The starting design is a 112-residue nanobody modelled against an HNH domain-containing protein from Microbacteriaceae, possibly just one domain of it. All structures and binding outcomes here are computed, and none comes from an experiment.

Target: MAGRDKSTKARQFRADMKAIWQAINQACGICGQATIDWDAPPNQPDSFELDHIHPLVRRPDLEFEPSNVRPSHHRCNRSRGAGRPMAVVGETSEAW

Starting nanobody: EVQLVESGGGLVQAGGSLRLSCVASGILIEENALAWYRQPPGNERDWVATIKRTVTVYADSVKGRFTVSRDNAKNTLYLQMNSLEPEDTATYYCWDFDTNIWGQGTLVTVSS

Structure prediction before any mutation:
Amino acid sequence: MAGRDKSTKARQFRADMKAIWQAINQACGICGQATIDWDAPPNQPDSFELDHIHPLVRRPDLEFEPSNVRPSHHRCNRSRGAGRPMAVVGETSEAW
Amino acid sequence: EVQLVESGGGLVQAGGSLRLSCVASGILIEENALAWYRQPPGNERDWVATIKRTVTVYADSVKGRFTVSRDNAKNTLYLQMNSLEPEDTATYYCWDFDTNIWGQGTLVTVSS
């Protein structure tokens, strides 16, 4: 019961936040570049993803908190979620 | 240190008007994305409006009644609220996207 209501609310929240961020062309919250392709189909490198600053597994109470979400590029979101990107400067090796 | 301080709330009759202010310090509001949110008693926080540079976006429930503006010289964001309804009763917050800082809020009560 709660899962179905939460899933519908999550889709609406994402759509509402996307509309706001698109209107102001907000920068990706991970890389800082204002290059999100708001009209791209999902799963393209520059397509929009909603990113939770504090992950849902740790802070489910912040899922719909506007200050806990930011827009991101799909590629930036995948890199953050999948661990360390191989080519990220200054992360695991100073001589990359 | 970044601070946002809201003021201008109070008790007003339905159909009335109020202007809220959000004075910023530690940032220049000219370049930042700033928003007004409101939290009705016993409810979740609702988005009201967002401004960045010359772009403003409003929630459908307030379009045509509320206007966001700013005075860069005073580093102040405004919310002009007209044709107020009891459903507009809430604590109003300003929020800066770039620093993720909320103000303390200002209470607006609209009586019927």

Numbering is sequential along each chain, with no antibody scheme. The nanobody's W47, T50 and K52 lie against a target helix bearing I20 and I24, and its F97 touches target W21. Nanobody Y37, W95, N100 and W102 meet the target loop at P66 and S67, while E44 forms a salt bridge with target K9. Every swap is in the nanobody, and each variant is compared with the baseline, the best design so far.

## Tyrosine at 57

What does V57->Y do in CDR2?

Prediction: Binding is essentially unchanged, so valine stays. Valine only grazes target A23, whereas tyrosine rests on A19, I20 and A23, and nanobody F97 also reaches I20. The extra contact brings no evident benefit.

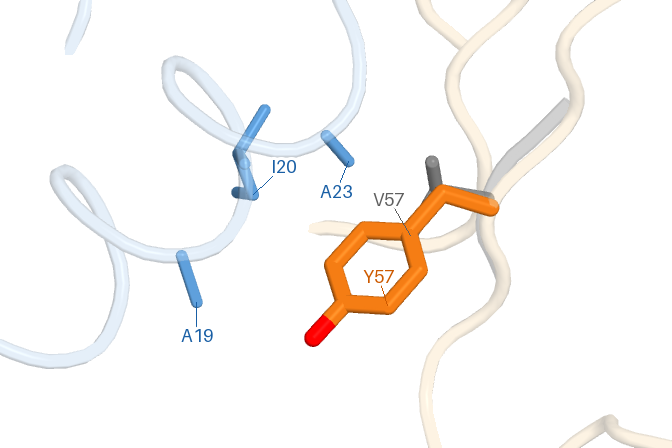
V57->Y beside target A19, I20 and A23, with the old side chain gray, the new one orange and target residues blue. Here and below, any dashes link polar atoms that lie close in one sampled model; the text goes by what most predictions agree on, which may be fewer bonds.

## Aspartate at 97

How does F97->D fare in CDR3?

Prediction: Binding is greatly reduced. Phenylalanine lies against target W21, but the aspartate variant has no reliable pose. A small charged group probably cannot replace a ring on this nonpolar surface.

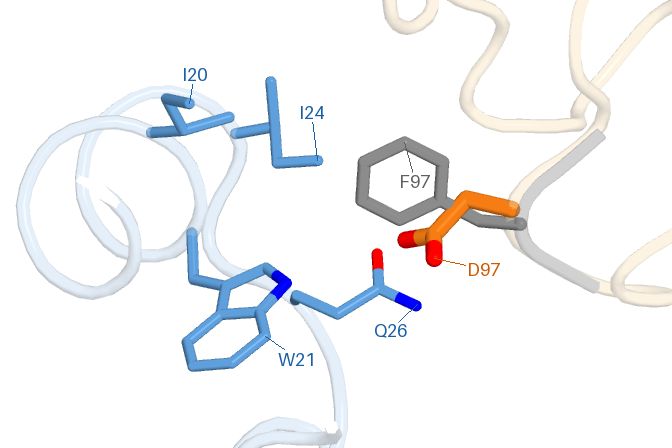
F97->D laid onto the baseline pose, near target I20, W21 and I24.

## Phenylalanine at 55

What follows from V55->F in CDR2?

Prediction: The modelled interaction gets much weaker. Valine brushes target A23 and I24, while phenylalanine leaves the placement uncertain. The ring may be too bulky here.

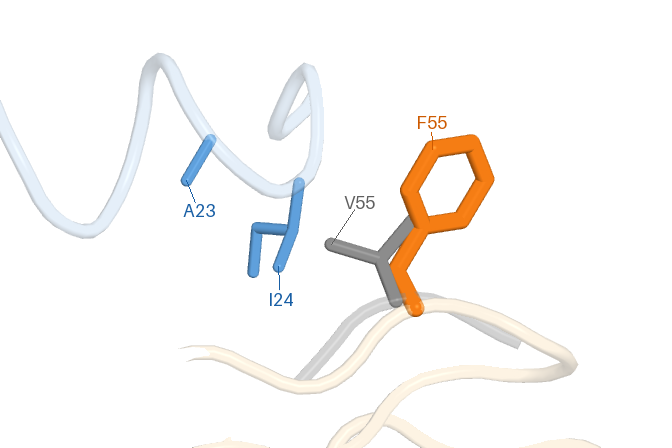
V55->F beside target A23 and I24.

## Glutamate at 97

What about F97->E?

Prediction: This swap is strongly deleterious. The ring that meets target W21 is gone, and no dependable pose emerges. With both acids faring alike, the trouble seems to be charge or ring loss, rather than reach.

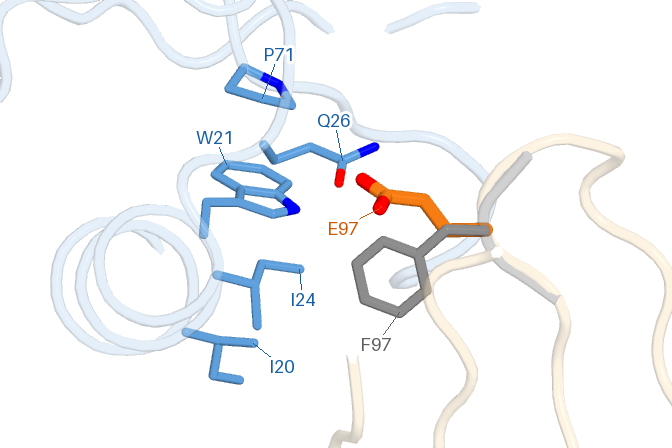
F97->E laid onto the baseline pose, near target I20, W21 and I24.

## Glutamate at 57

How does the interface respond to V57->E?

Prediction: Binding is sharply impaired. Valine's light touch on target A23 gives way to an unsettled complex. A carboxylate may be costly beside this nonpolar stretch of helix.

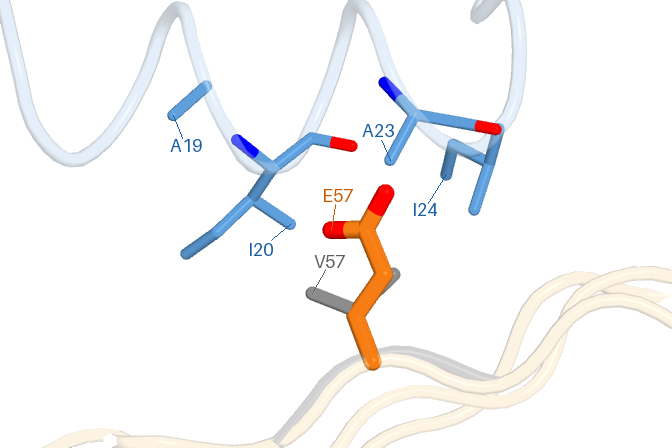
V57->E laid onto the baseline pose, near target A19, I20 and A23.

## Valine at 33

What does A33->V do in CDR1?

Prediction: The variant binds more tightly and becomes the baseline. Alanine skims target I24 and Q26, yet valine makes no steady target contact, so the benefit seems to come through a shift in pose.

Nanobody E44 now packs against target K9, W47 against D16, and V55 against A23. In exchange, nanobody T50 leaves target I24, F97 leaves W21, and N100 loses its hydrogen bond to the S67 backbone.

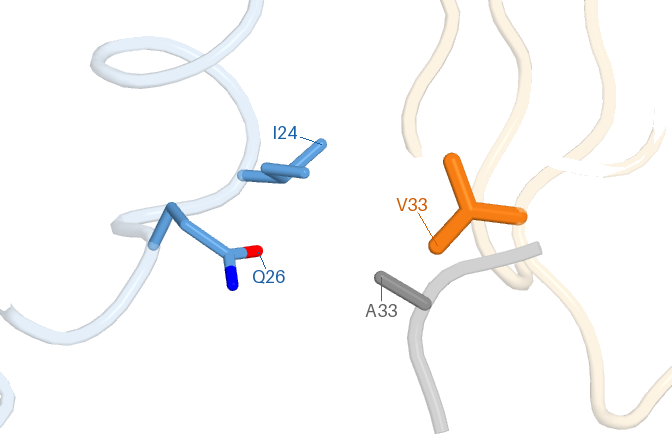
A33->V beside target I24 and Q26.

## Aspartate at 57

How does V57->D fare on this baseline?

Prediction: Binding is much weaker. Valine now sits against target I20 and A23, whereas aspartate yields no trustworthy pose. As with glutamate, charge probably suits these hydrocarbon neighbours poorly.

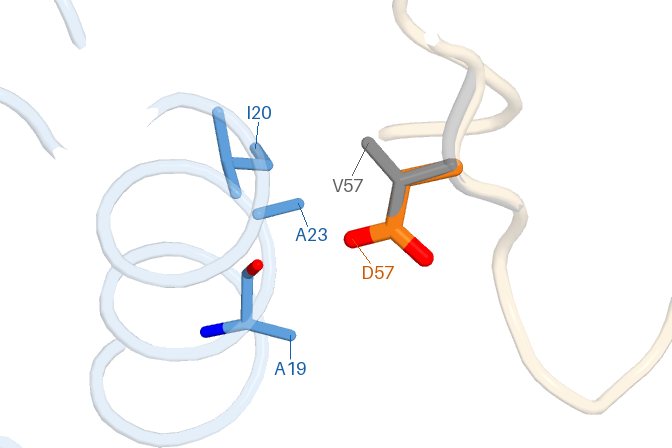
V57->D laid onto the baseline pose, near target A19, I20 and A23.

## Valine at 50

What happens with T50->V in CDR2?

Prediction: The swap is highly deleterious, although both residues contact target I20. Nanobody V55 loses target A23 and V57 loses I20, though F97 gains I20. Nanobody D46 also comes close to target D16, pairing like charges. Threonine's hydroxyl may help maintain the alignment.

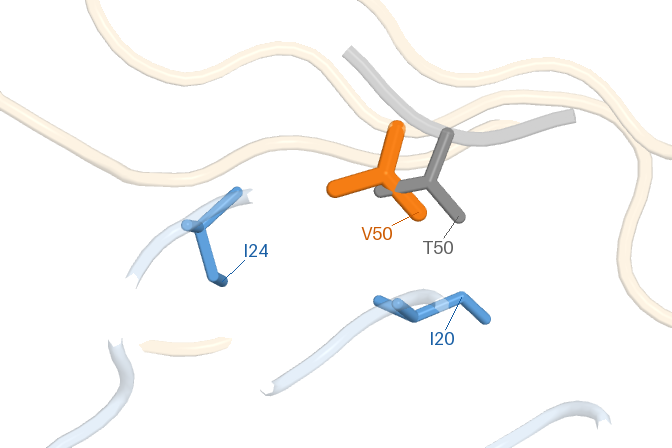
T50->V beside target I20 and I24.

## Alanine at 57

What is the effect of V57->A?

Prediction: It is neutral, and valine is kept. Packing against target I20 and A23 dwindles to a brush with A19 and A23, suggesting that these contacts contribute little.

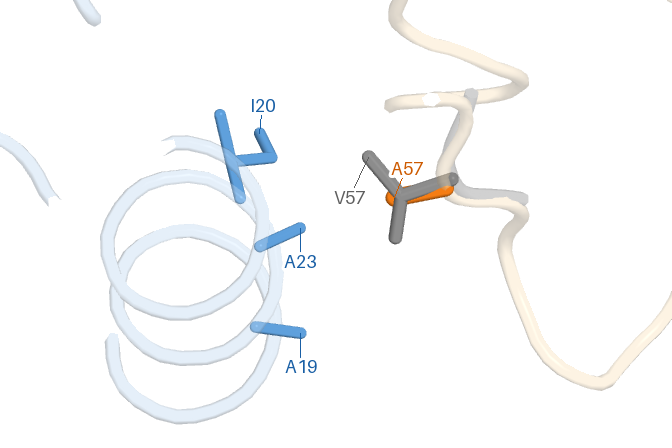
V57->A beside target A19, I20 and A23.

## Asparagine at 95

How does W95->N play out in CDR3?

Prediction: Binding is reduced. Tryptophan covers target P66 and S67, while asparagine keeps no steady contact. The pose shifts, bringing nanobody F97 onto both residues and taking W102 off P66. That apparently cannot replace a broad ring against proline.

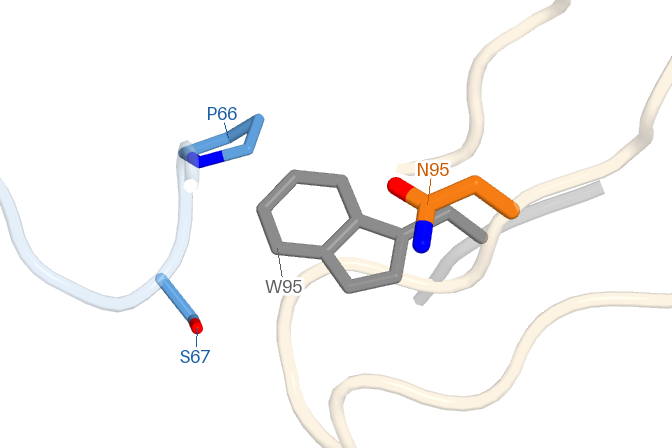
W95->N beside target P66 and S67.

## Threonine at 55

What does V55->T do?

Prediction: Binding is improved, and T55 joins V33 in the baseline. Both side chains rest on target A23, so the contacts do not explain the gain. Threonine keeps valine's branched shape, and its hydroxyl may suit a partly exposed spot.

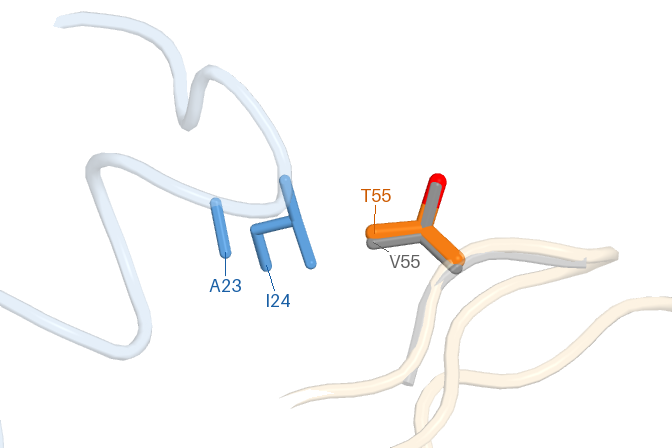
V55->T beside target A23 and I24.

## Serine at 55

And what of T55->S?

Prediction: The variant binds far more weakly. Serine keeps the hydroxyl but lacks the methyl group, and hardly reaches target A23. Together with phenylalanine, this suggests a narrow preference for a small, branched side chain.

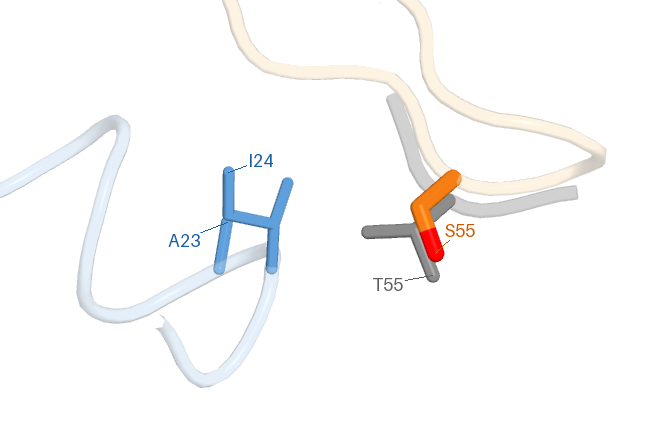
T55->S beside target A23 and I24.

## Isoleucine at 52

How does K52->I fare in CDR2?

Prediction: Binding is severely impaired. Lysine lies against target I24, but isoleucine gives no convincing pose. Lysine's flexible chain may supply nonpolar contact while its charge stays in water, an arrangement isoleucine cannot copy.

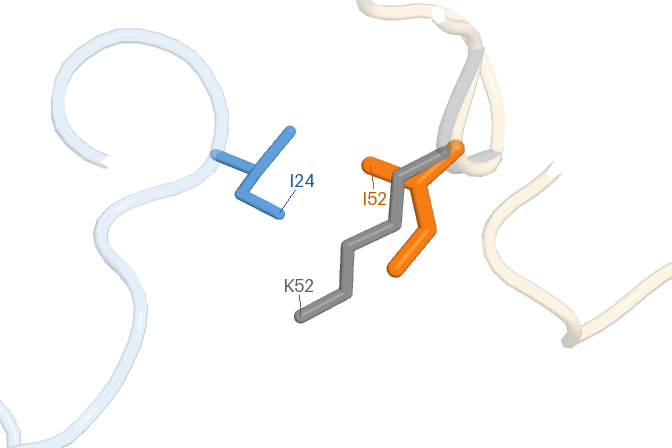
K52->I laid onto the baseline pose, near target I24.

## Asparagine at 50

What follows from T50->N?

Prediction: The modelled interaction weakens greatly. Threonine contacts target I20, whereas the asparagine variant cannot be placed reliably. Given the valine result, this position seems to need threonine's shape and hydroxyl together.

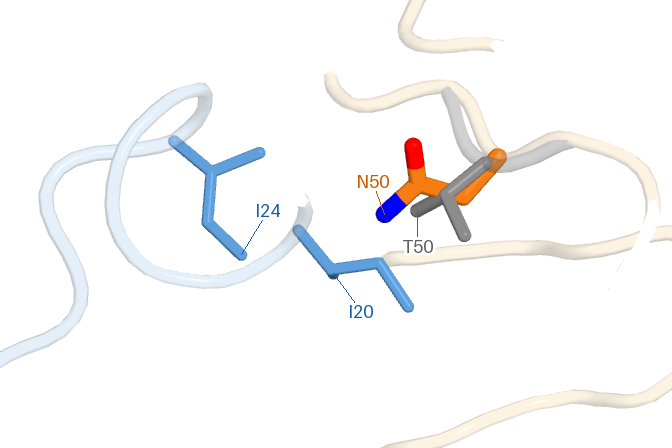
T50->N laid onto the baseline pose, near target I20 and I24.

## Isoleucine at 95

What happens with W95->I?

Prediction: Binding is greatly reduced. Isoleucine holds none of tryptophan's contact with target P66 and S67. Nanobody F97 gains target I20 and P66, but the R45 backbone hydrogen bond and D46 salt bridge to target K9 disappear. Being hydrophobic appears insufficient here.

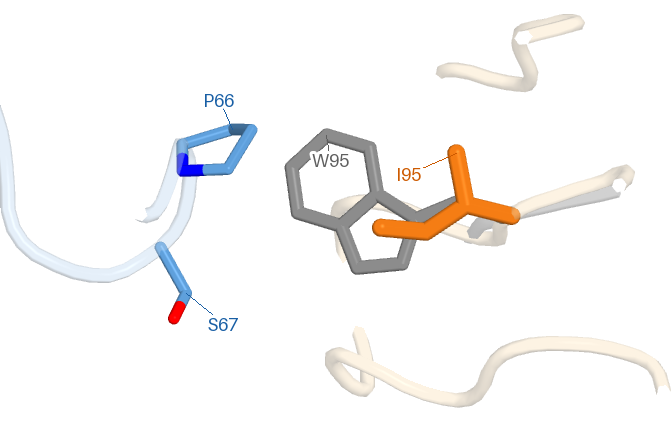
W95->I beside target P66 and S67.

## Lysine at 100

What does N100->K do in CDR3?

Prediction: The swap is beneficial, and the baseline now carries V33, T55 and K100. Lysine still lies against target S67 but gives up asparagine's hydrogen bond to it. Meanwhile nanobody F97 settles onto target M17 and I20, which may account for the gain.

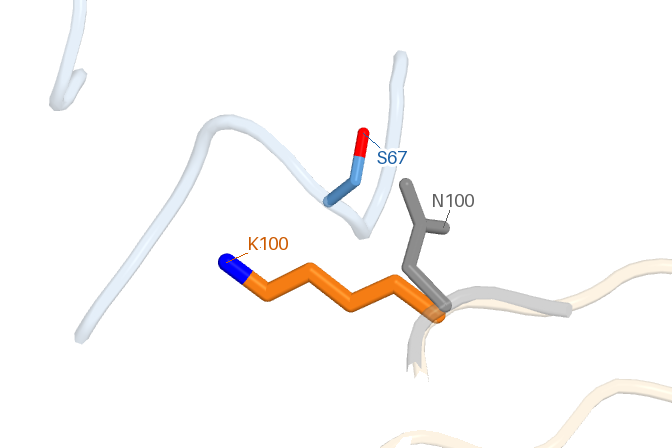
N100->K beside target S67.

## Leucine at 95

How does W95->L fare?

Prediction: The variant binds much more weakly. Leucine only skims target P66 and S67, which tryptophan covers. Nanobody F97 trades target I20 for P66, and R45 and D46 again lose their bonds to K9. Tryptophan's large ring may keep the wider interface aligned.

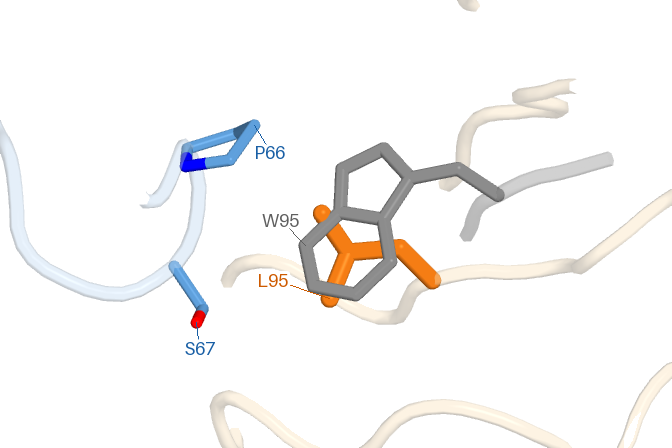
W95->L beside target P66 and S67.

## Isoleucine at 100

What is the effect of K100->I?

Prediction: Binding is strongly impaired. Lysine contacts target S67, while isoleucine leaves no credible pose. Asparagine and lysine both have polar tips, so this spot may call for a side chain comfortable in water.

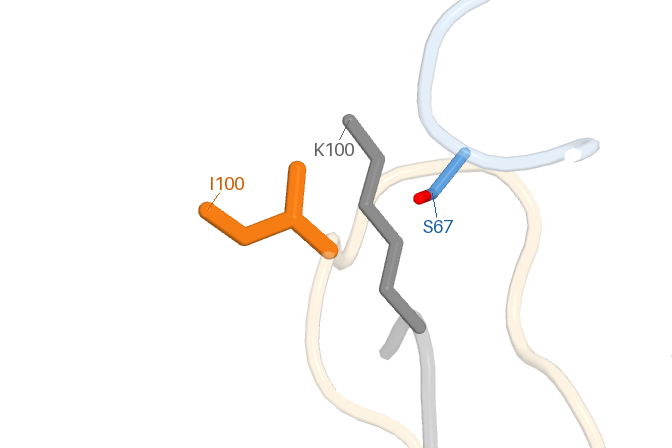
K100->I laid onto the baseline pose, near target S67.

## Methionine at 57

What comes of V57->M?

Prediction: The modelled interaction gets far weaker. Valine rests on target A19 and A23 in this baseline, and methionine gives no dependable pose. Since tyrosine and alanine are neutral on earlier baselines, neither size nor the contacts explain this.

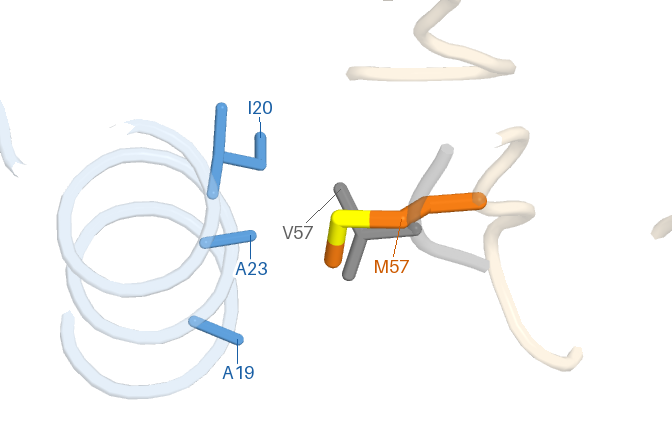
V57->M laid onto the baseline pose, near target A19, I20 and A23.

## What the target wants

The best design carries A33->V + V55->T + N100->K. It is predicted to bind far more tightly than the start, with a confidently modelled interface.

Final nanobody: EVQLVESGGGLVQAGGSLRLSCVASGILIEENVLAWYRQPPGNERDWVATIKRTTTVYADSVKGRFTVSRDNAKNTLYLQMNSLEPEDTATYYCWDFDTKIWGQGTLVTVSS

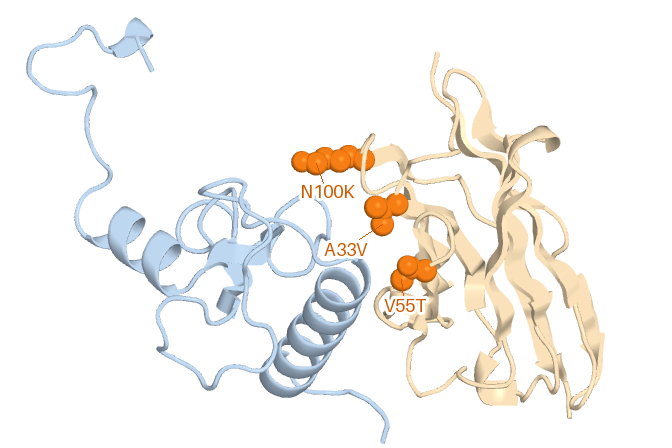
The final complex, with the target pale blue, the nanobody pale orange and side chains that differ from the start as orange spheres.

Along the target helix, the predictions favor nonpolar contact from closely fitted side chains. Nanobody F97 covers target M17 and I20, W47 covers D16 and I20, and T50 meets I20. Nanobody K52 and V33, which makes contact in the final model, lie against target I24. Small, branched T55 suits target A23, while position 57 accepts valine, alanine or tyrosine.

At the target's P66 and S67 loop, they favor a large aromatic at nanobody position 95 and a polar-tipped residue, preferably lysine, at 100. Nanobody Y37 and W102 flank target P66, and E44, R45 and D46 engage target K9, though these framework roles are untested by swaps.

The predictions argue against acids at 57 or 97, methionine at 57, smaller residues at 95, isoleucine at 52 or 100, phenylalanine or serine at 55, and valine or asparagine at 50. Throughout, they favor a good overall fit over extra contact or hydrophobicity alone.